# Swapping residues in a nanobody against bacterial ThiS

An isoleucine just short of the C-terminus was the most distinctive residue of this site on ThiS, the bacterial sulfur carrier of thiamine biosynthesis. In the starting complex, it was surrounded by side chains from the CDR1, CDR2 and framework of a 121-residue nanobody. Nothing was tested at the bench, so all structures and effects on binding here are computed predictions.

Target sequence: MSVTIYLNQQAIELIASSSLQQLHSQLNLPAQGCVFSINGHVVPKSEWEQTMLSSGDQISLFQAIAGG

Starting nanobody: QVQLVETGGGLVQPGGSLRLSCTASGFTFSGYAMNWVRQAPGKGLEWLSGIKDKTGKAYYADSVKGRFTISRDNAKNTLYLQMNSLQPDDTAVYFCARIGIGPDPNFEDYWGQGTQVTVSS

In silico complex, binder last:
Amino acid sequence: MSVTIYLNQQAIELIASSSLQQLHSQLNLPAQGCVFSINGHVVPKSEWEQTMLSSGDQISLFQAIAGG
Amino acid sequence: QVQLVETGGGLVQPGGSLRLSCTASGFTFSGYAMNWVRQAPGKGLEWLSGIKDKTGKAYYADSVKGRFTISRDNAKNTLYLQMNSLQPDDTAVYFCARIGIGPDPNFEDYWGQGTQVTVSS
């Protein structure tokens, strides 16, 4: 089973029951500075692993300047 | 507690300018990189600019490079965004943010409530 999500308006097919953490890993992105929002709501990094994706989710991703 | 408060938004005509401010409290402002992000009506979040804590080096998205200037005044705990040559598609809620480097609770992301910028004739 697969789900279709829209990452920055581009369709991506994922395995059903994929989490936001799994999406981040699949994209092979640096951990620093990544920000995700789903359907207009920011998802804190601590919630990525338990945040499951559904077909039709509108996901925004960007890299910010991180750190302190 | 960490607080970020944006001000300076408003209505401006195309080609106009605005300067946004973000006042920070609850942390050592000078020790953290800071960012501006916007969300246009019905759209996702768009990163605009960031500024390093140590070097003060500024970074810009291609969409705003040359028109927007990020700066900071560490003595006033304030982050700025000077926006010039504004066009209707710059209409959005503008947020300042301190973005962490992982899921560690000590490096969480913090966001202001946002300030509305509307560019319309």
């Amino acid at each position: 089973m697969s789900v279709t999500i829209y990452l920055n308006q581009q369709a991506i097919e994922l395995i059903a029951s994929s989490s936001l953490q799994q999406l981040h890993s699949q994209l092979n992105l640096p951990a620093q500075g990544c920000v995700f929002s789903i359907n207009g709501h920011v998802v804190p990094k601590s919630e990525w692993e338990q945040t499951m994706l559904s077909s039709g989710d509108q996901i925004s991703l960007f890299q910010a300047i991180a750190g302190g | 507690q960490v607080q970020l408060v944006e001000t300076g938004g408003g209505l401006v005509q195309p080609g106009g300018s605005l300067r946004l401010s973000c006042t920070a409290s609850g942390f050592t402002f000078s020790g953290y990189a800071m960012n501006w992000v916007r969300q246009a009506p019905g759209k996702g979040l768009e990163w605009l600019s960031g500024i390093k804590d140590k070097t003060g080096k500024a970074y810009y998205a291609d969409s705003v490079k040359g028109r927007f200037t990020i700066s900071r005044d560490n003595a006033k705990n304030t982050l700025y965004l000077q926006m010039n040559s504004l066009q209707p598609d710059d209409t959005a809620v503008y947020f300042c943010a301190r973005i962490g480097i992982g899921p560690d609770p000590n490096f969480e992301d913090y966001w202001g409530q946002g300030t509305q910028v509307t560019v319309s004739s």

Numbering runs sequentially along each chain and follows no antibody scheme. That isoleucine, target Ile65, belongs to a tail ending in Gly67 and Gly68. Beside it, the binder's framework covered target Val35, Val42 and Phe62, while CDR3 reached target Lys45. A script chose the swaps, and each variant was made from the best design up to that point, called the parent sequence.

## 1. G31Y+G50Y+K52M

In the binder, Gly31 of CDR1 grazed target Gly67 and Gly68. In CDR2, Gly50 lay at the edge of target Ile65 and Lys52 rested against it. By prediction, the G31Y+G50Y+K52M variant probably bound far less strongly than the parent sequence, and it was dropped.

No reliable pose emerged, so there were no new contacts to inspect. A tyrosine in place of either glycine may have crowded the tail, but the three swaps could not be judged separately.

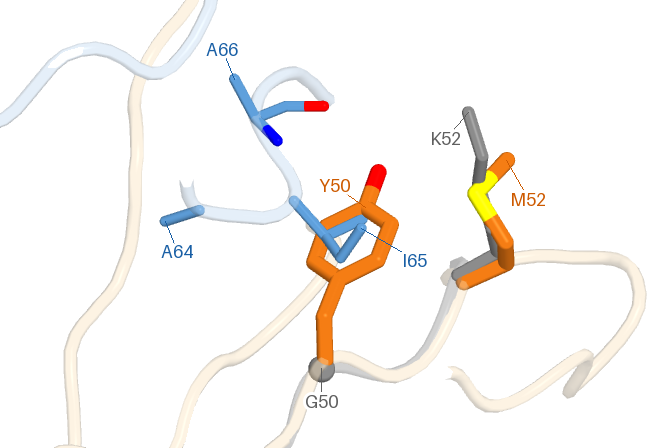
G50Y and K52M laid onto the earlier design's pose near target Ala64, Ile65 and Ala66, with old side chains in gray, new ones in orange and target residues in blue. Here and below, any dashes link polar atoms that lie close in one sampled model; the text follows the consensus of the predictions, so the two can differ.

## 2. G102S

Binder Gly102, in CDR3, made only glancing contact with target Lys45. All told, the G102S variant was predicted to bind about as well as the parent sequence, which stayed in place.

The serine brushed target Ala31, Gln32 and Lys45 without engaging any of them firmly. There seemed to be room for a small side chain, but little for it to do.

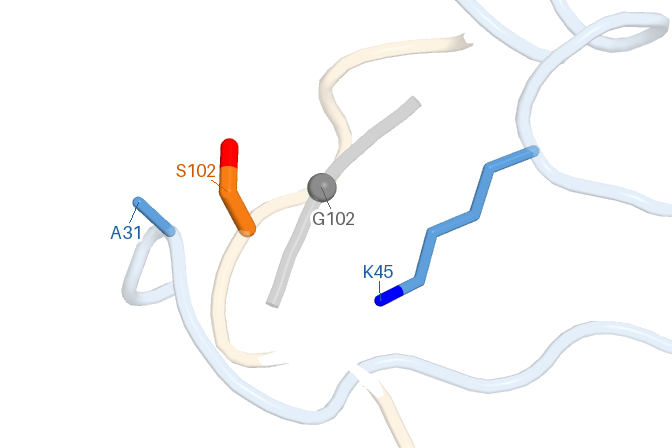
G102S with target Ala31 and Lys45.

## 3. F107D

Phe107 in the binder's CDR3 had no lasting contact with the target. Compared with the parent sequence, F107D produced tighter predicted binding and was carried forward.

The aspartate only just reached target Lys45, and binder Ile101 picked up packing against target Gly67. A negative charge near the lysine may have helped, as may the removal of an aromatic ring with no partner on the target. So light a contact could not settle the reason.

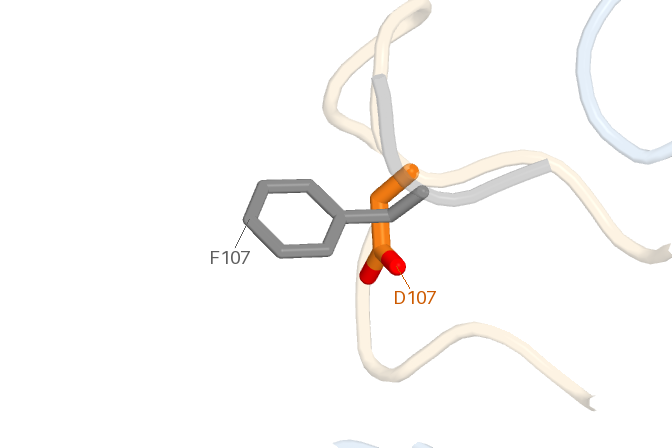
F107D, with no target residue near enough to be drawn.

## 4. I99A

Binder Ile99, in CDR3, sat against target Gly33, Val35 and Ala64 and shared a backbone hydrogen bond with Gly67. The computed call for I99A was greatly weakened binding relative to the parent sequence, so the isoleucine stayed.

The variant could not be placed on the target with confidence. Alanine can form the same backbone bonds as isoleucine, so the likelier loss was the branched hydrocarbon that filled the space between the target's body and its tail.

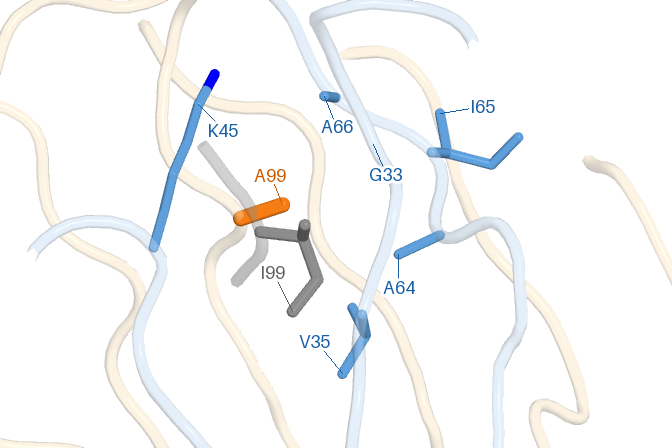
I99A with target Gly33, Val35, Lys45, Ala64, Ile65 and Ala66.

## 5. G102S

The serine swap came up again, now alongside Asp107, with binder Gly102 still skimming target Lys45. Once G102S was in the sequence, expected affinity was essentially unchanged, and the swap was not kept.

Ser102 touched the lysine just as lightly, while binder Ile101 lost its packing against target Gln32. On this background too, serine alone seemed to offer nothing.

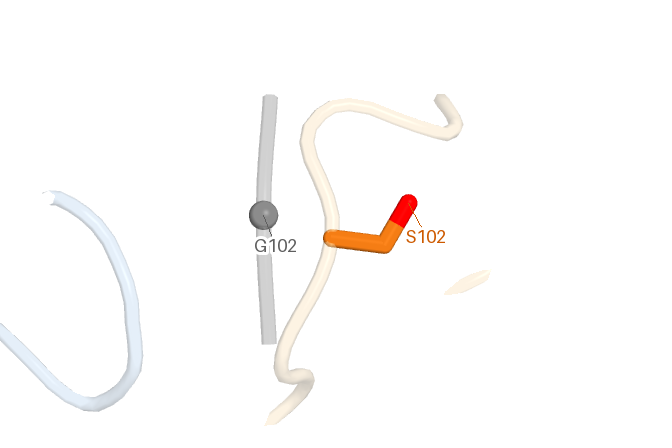
G102S, with no target residue within drawing range.

## 6. D109E

Asp109 in the binder's CDR3 formed a salt bridge with target Lys45. When binding was modelled for D109E, the swap hurt, and the parent sequence was retained.

Glutamate made only faint contacts with target Cys34, Val35 and the stretch from Val42 to Lys45. The salt bridge was gone, as was the backbone bond between binder Ile99 and target Gly67. Both acids carry the same charge, so the extra methylene probably put the carboxylate in the wrong place.

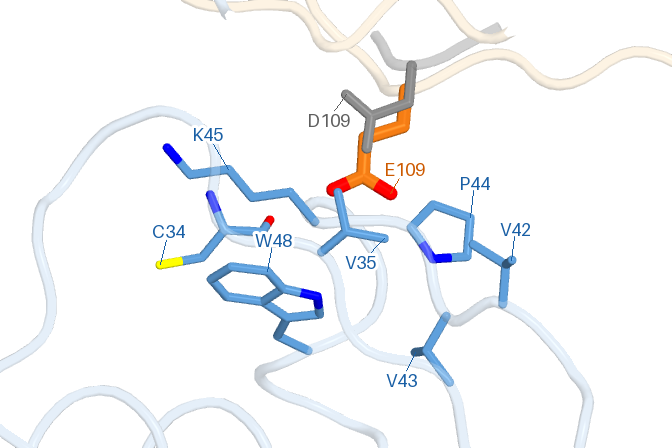
D109E with target Cys34, Val35, Val42 through Lys45, and Trp48.

## 7. G100A+G102S+E108D

All three swaps lay in CDR3. Binder Gly100 hydrogen-bonded through its backbone to target Lys45, Gly102 grazed the same lysine, and Glu108 just reached target Ser46. The prediction was that G100A+G102S+E108D probably bound more strongly, and it became the parent sequence.

Ala100 now packed against Lys45, and the backbone of Ser102 bonded to it. Asp108 settled against Ser46, hydrogen-bonding to its side chain and to the backbones of both Lys45 and Ser46. Elsewhere, binder Ala33 and Lys52 gained contacts with target Ala66, and binder Leu45 with target Val42. Binder Tyr32 and Ile101 stopped packing against target Gly68 and Gln32, respectively, and Ile99 lost its backbone bond to the tail.

The shorter acid plausibly suited the helical turn at Lys45 and Ser46, since exposed backbone amides make good partners for a carboxylate. Still, no single swap could take the credit.

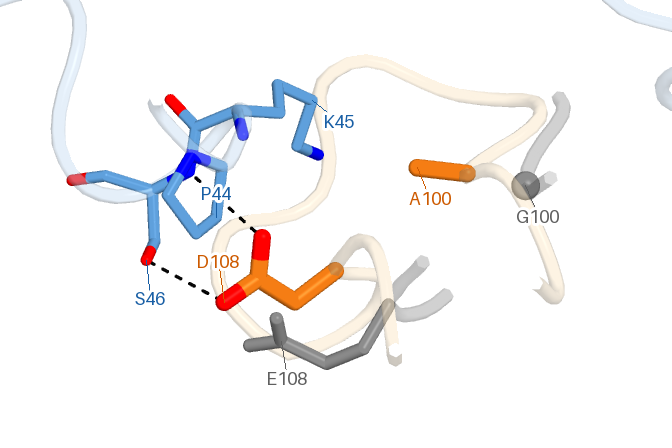
G100A and E108D with target Pro44, Lys45 and Ser46.

## 8. I101G

Binder Ile101, in CDR3, leaned on target Ala66 and Gly67, and its backbone bonded to target Gln32. All told, the I101G variant was computed to bind far more strongly, and it took over as the parent sequence.

Glycine kept only a light touch on those residues. However, binder Ile99 regained its backbone bond with Gly67, and the backbone of Ser102 now bonded to Gln32. Binder Ala33 and Lys52 gave up their contacts with Ala66, and Asn35 its packing against target Ala64. Less bulk, or glycine's greater backbone freedom, may have let the loop seat itself well enough to outweigh the lost packing.

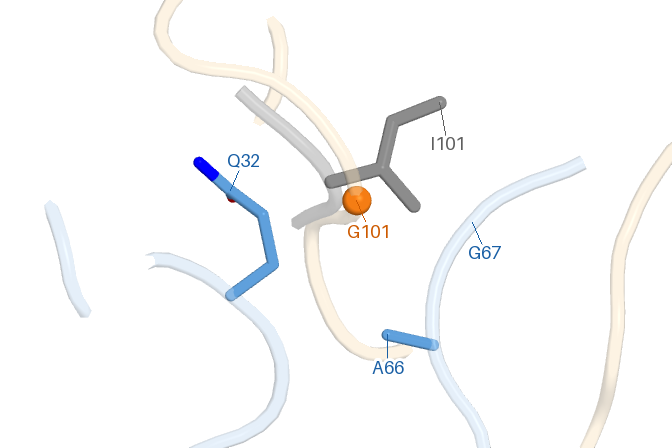
I101G with target Gln32, Ala66 and Gly67.

## 9. Y32A

Tyr32 in the binder's CDR1 lay against the target's last residue, Gly68. Set against the parent sequence, Y32A produced roughly equivalent predicted binding and was not adopted.

Alanine merely skimmed Gly67 and Gly68. The ring's contact with the tip of the tail was apparently worth little, perhaps because glycine offers so little surface to bury.

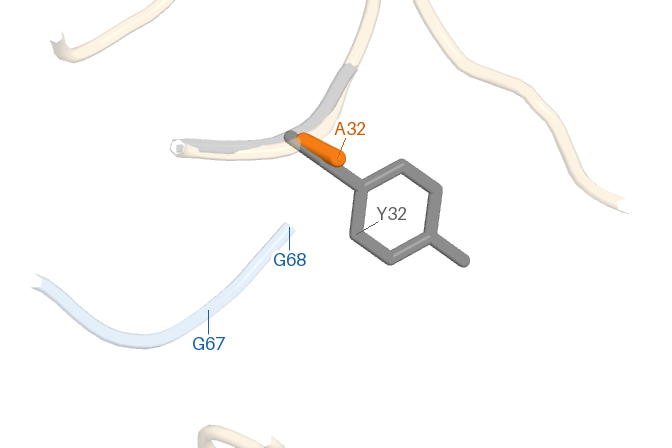
Y32A with target Gly67 and Gly68.

## 10. A33Q

Binder Ala33, also in CDR1, nestled against target Ile65 and made a backbone-to-backbone hydrogen bond with Gly67. For A33Q, the predicted verdict was much weaker binding than the parent sequence, and the swap was discarded.

The variant gave no trustworthy pose. Where two backbones come close enough to bond, space tends to be scarce, and a long polar side chain may have displaced the tail.

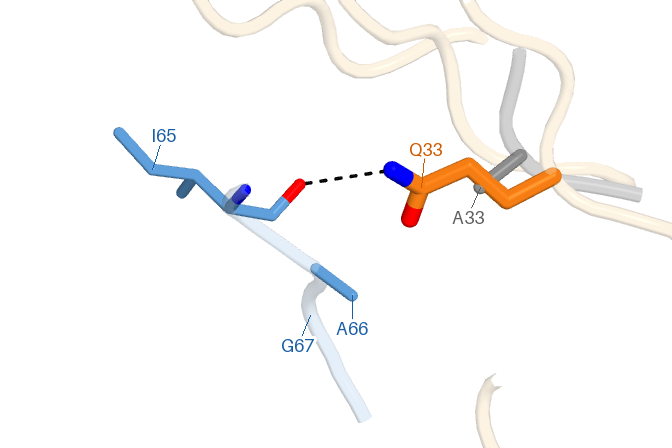
A33Q with target Ile65, Ala66 and Gly67.

## 11. A33I+N35D+A100G

In CDR1, binder Ala33 held target Ile65 and Gly67, while Asn35 packed against Ile65 and bonded to its backbone. In CDR3, Ala100 rested on target Lys45. With A33I+N35D+A100G in the sequence, expected affinity was far lower, so the parent sequence stood.

Ile33 kept the backbone bond and touched Ile65, Ala66 and Gly67. Asp35 preserved the asparagine's contacts, and Gly100 traded packing for a backbone bond to Lys45. Binder Pro103 gained contact with target Ala31, but binder Lys52, Ile99 and Ser102 lost their respective contacts with target Ile65, Gly33 and Gln32.

Extra bulk at position 33, a charge beside hydrophobic Ile65 and the missing methyl at position 100 were all plausible costs that this variant could not disentangle.

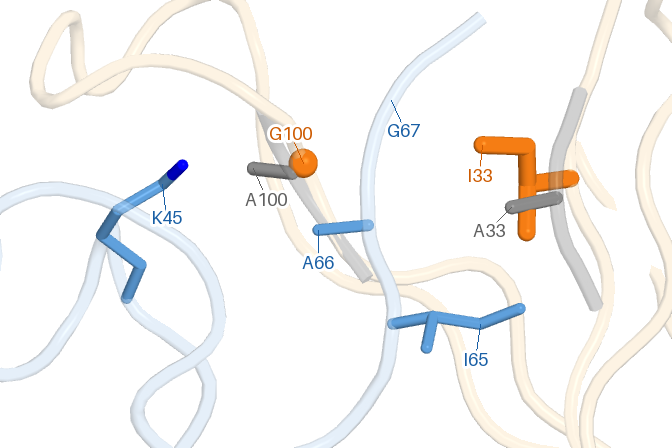
A33I and A100G with target Lys45, Ile65, Ala66 and Gly67.

## 12. G101W

Binder Gly101 sat at the fringe of target Gln32, Ala66 and Gly67. Binding was computed for G101W, which hurt it badly, and the glycine was kept.

Tryptophan packed against all three residues as well as Gly68, and its backbone bonded to Gln32. Binder Ala33 also gained contact with Ala66. Yet the backbone bonds from binder Ile99 to Gly67 and from Ser102 to Gln32 disappeared, the same ones that had arrived with I101G. Both isoleucine and tryptophan thus seemed to buy their own packing at the expense of their neighbours' hydrogen bonds.

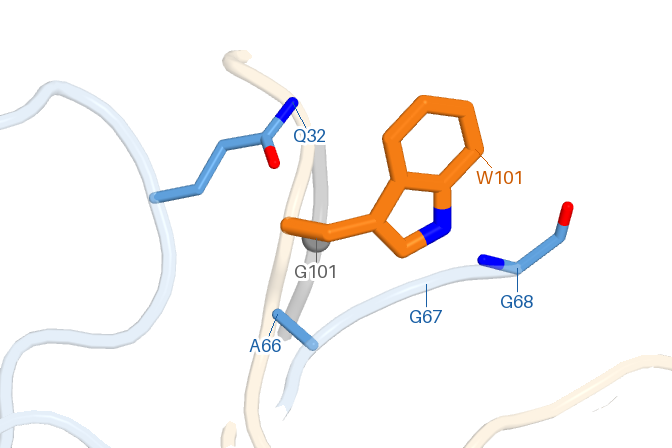
G101W with target Gln32, Ala66, Gly67 and Gly68.

## 13. S102P+D107E+D109S

In the binder's CDR3, the backbone of Ser102 bonded to target Gln32 and Lys45, and that of Asp107 to Lys45. Asp109 by now packed against target Pro44 and Lys45 and bonded to the lysine's backbone. As modelled, S102P+D107E+D109S probably bound far less strongly than the parent sequence, and it was set aside.

Pro102 lay against Gln32 and made a backbone bond with target Gly68, which binder Pro103 also touched. Neither Glu107 nor Ser109 held a stable contact, and binder Ala100 and Asp104 let go of Lys45. In the framework, Leu45 exchanged packing against target Val42 for a backbone bond to Ser60. The collapse of the network around the lysine was the likely cause, though any of the swaps could have set it off.

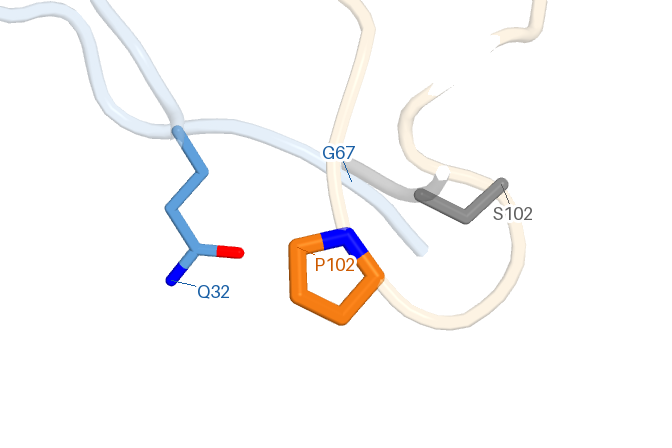
S102P with target Gln32 and Gly67, the old binder laid onto the new pose.

## 14. A33L

This swap put leucine in place of binder Ala33, the CDR1 partner of target Ile65 and Gly67. Overall, the A33L variant was predicted to bind more weakly than the parent sequence and was not kept.

Leucine retained both contacts and added target Ala66, but binder Trp47 and Lys52 came away from Ile65. The larger side chain probably nudged the tail out of its seat. With glutamine also unfavorable, and isoleucine part of an unfavorable combination, size looked like the common problem.

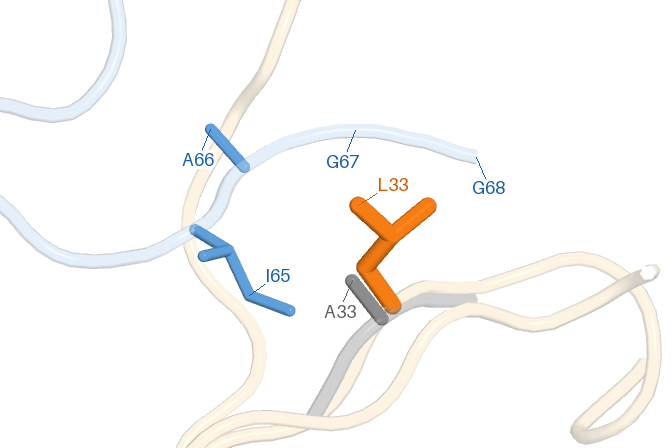
A33L with target Ile65, Ala66, Gly67 and Gly68.

## 15. D104Q

Binder Asp104, in CDR3, hydrogen-bonded to target Lys45 through its backbone. D104Q produced about the same modelled binding as the parent sequence, which was left as it was.

Glutamine made the same bond. Because that contact used the main chain, the side chain and its charge probably mattered little.

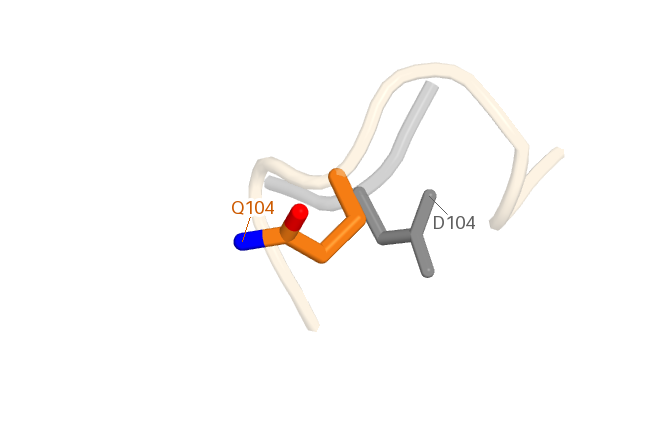
D104Q, with no target residue close enough to appear.

## 16. Y32D

Here aspartate replaced binder Tyr32, the CDR1 ring resting on target Gly68. The computed call for Y32D was weakened binding relative to the parent sequence, and the tyrosine stayed.

Aspartate only grazed Gly67 and Gly68, and binder Asp108 lost its bond to the backbone of target Lys45. Alanine had been tolerated here, so losing the ring was unlikely to be the whole explanation. The new negative charge may have been repelled by the carboxylate that ends the target chain.

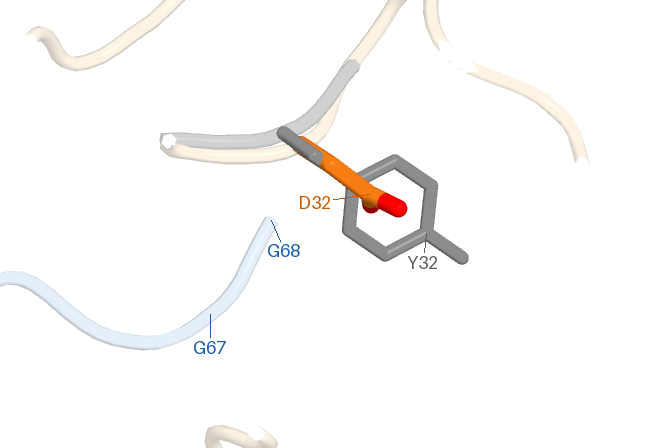
Y32D with target Gly67 and Gly68.

## The best design and what ThiS wants from a binder

The best design was variant 8, which carried G100A+I101G+G102S+F107D+E108D relative to the start. It was predicted to bind far better than the starting nanobody, and its interface was modelled with confidence.

Final sequence: QVQLVETGGGLVQPGGSLRLSCTASGFTFSGYAMNWVRQAPGKGLEWLSGIKDKTGKAYYADSVKGRFTISRDNAKNTLYLQMNSLQPDDTAVYFCARIAGSPDPNDDDYWGQGTQVTVSS

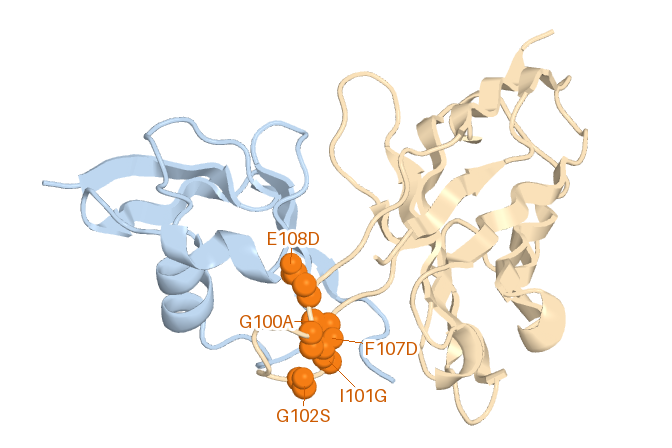
The whole final complex, with the target in pale blue, the binder in pale orange and the side chains that differ from the start as orange spheres.

Along the target's tail, the predictions favored a small alanine at binder position 33 and a hydrophobic isoleucine at 99, each bonded backbone to backbone with Gly67. Binder Asn35, Trp47, Lys52 and Tyr59 completed the seat for target Ile65. Framework Val37, Leu45 and Trp111 covered the hydrophobic patch of target Val35, Val42 and Phe62, although no variant tested them.

Around target Lys45 and Ser46, the predictions favored short acids, with aspartate preferred to phenylalanine at binder position 107 and to glutamate at 109. Ala100, Ser102 and Asp108 were supported only as a group. Position 101 did best as glycine, apparently because it let the neighbouring backbone reach the target.

Binder position 32 tolerated alanine, and 104 tolerated glutamine. The predictions argued against an acid at 32, trimming Ile99 to alanine, disturbing the loop around target Lys45, and adding bulk at 33 or 101, even where the larger side chain touched more of the target.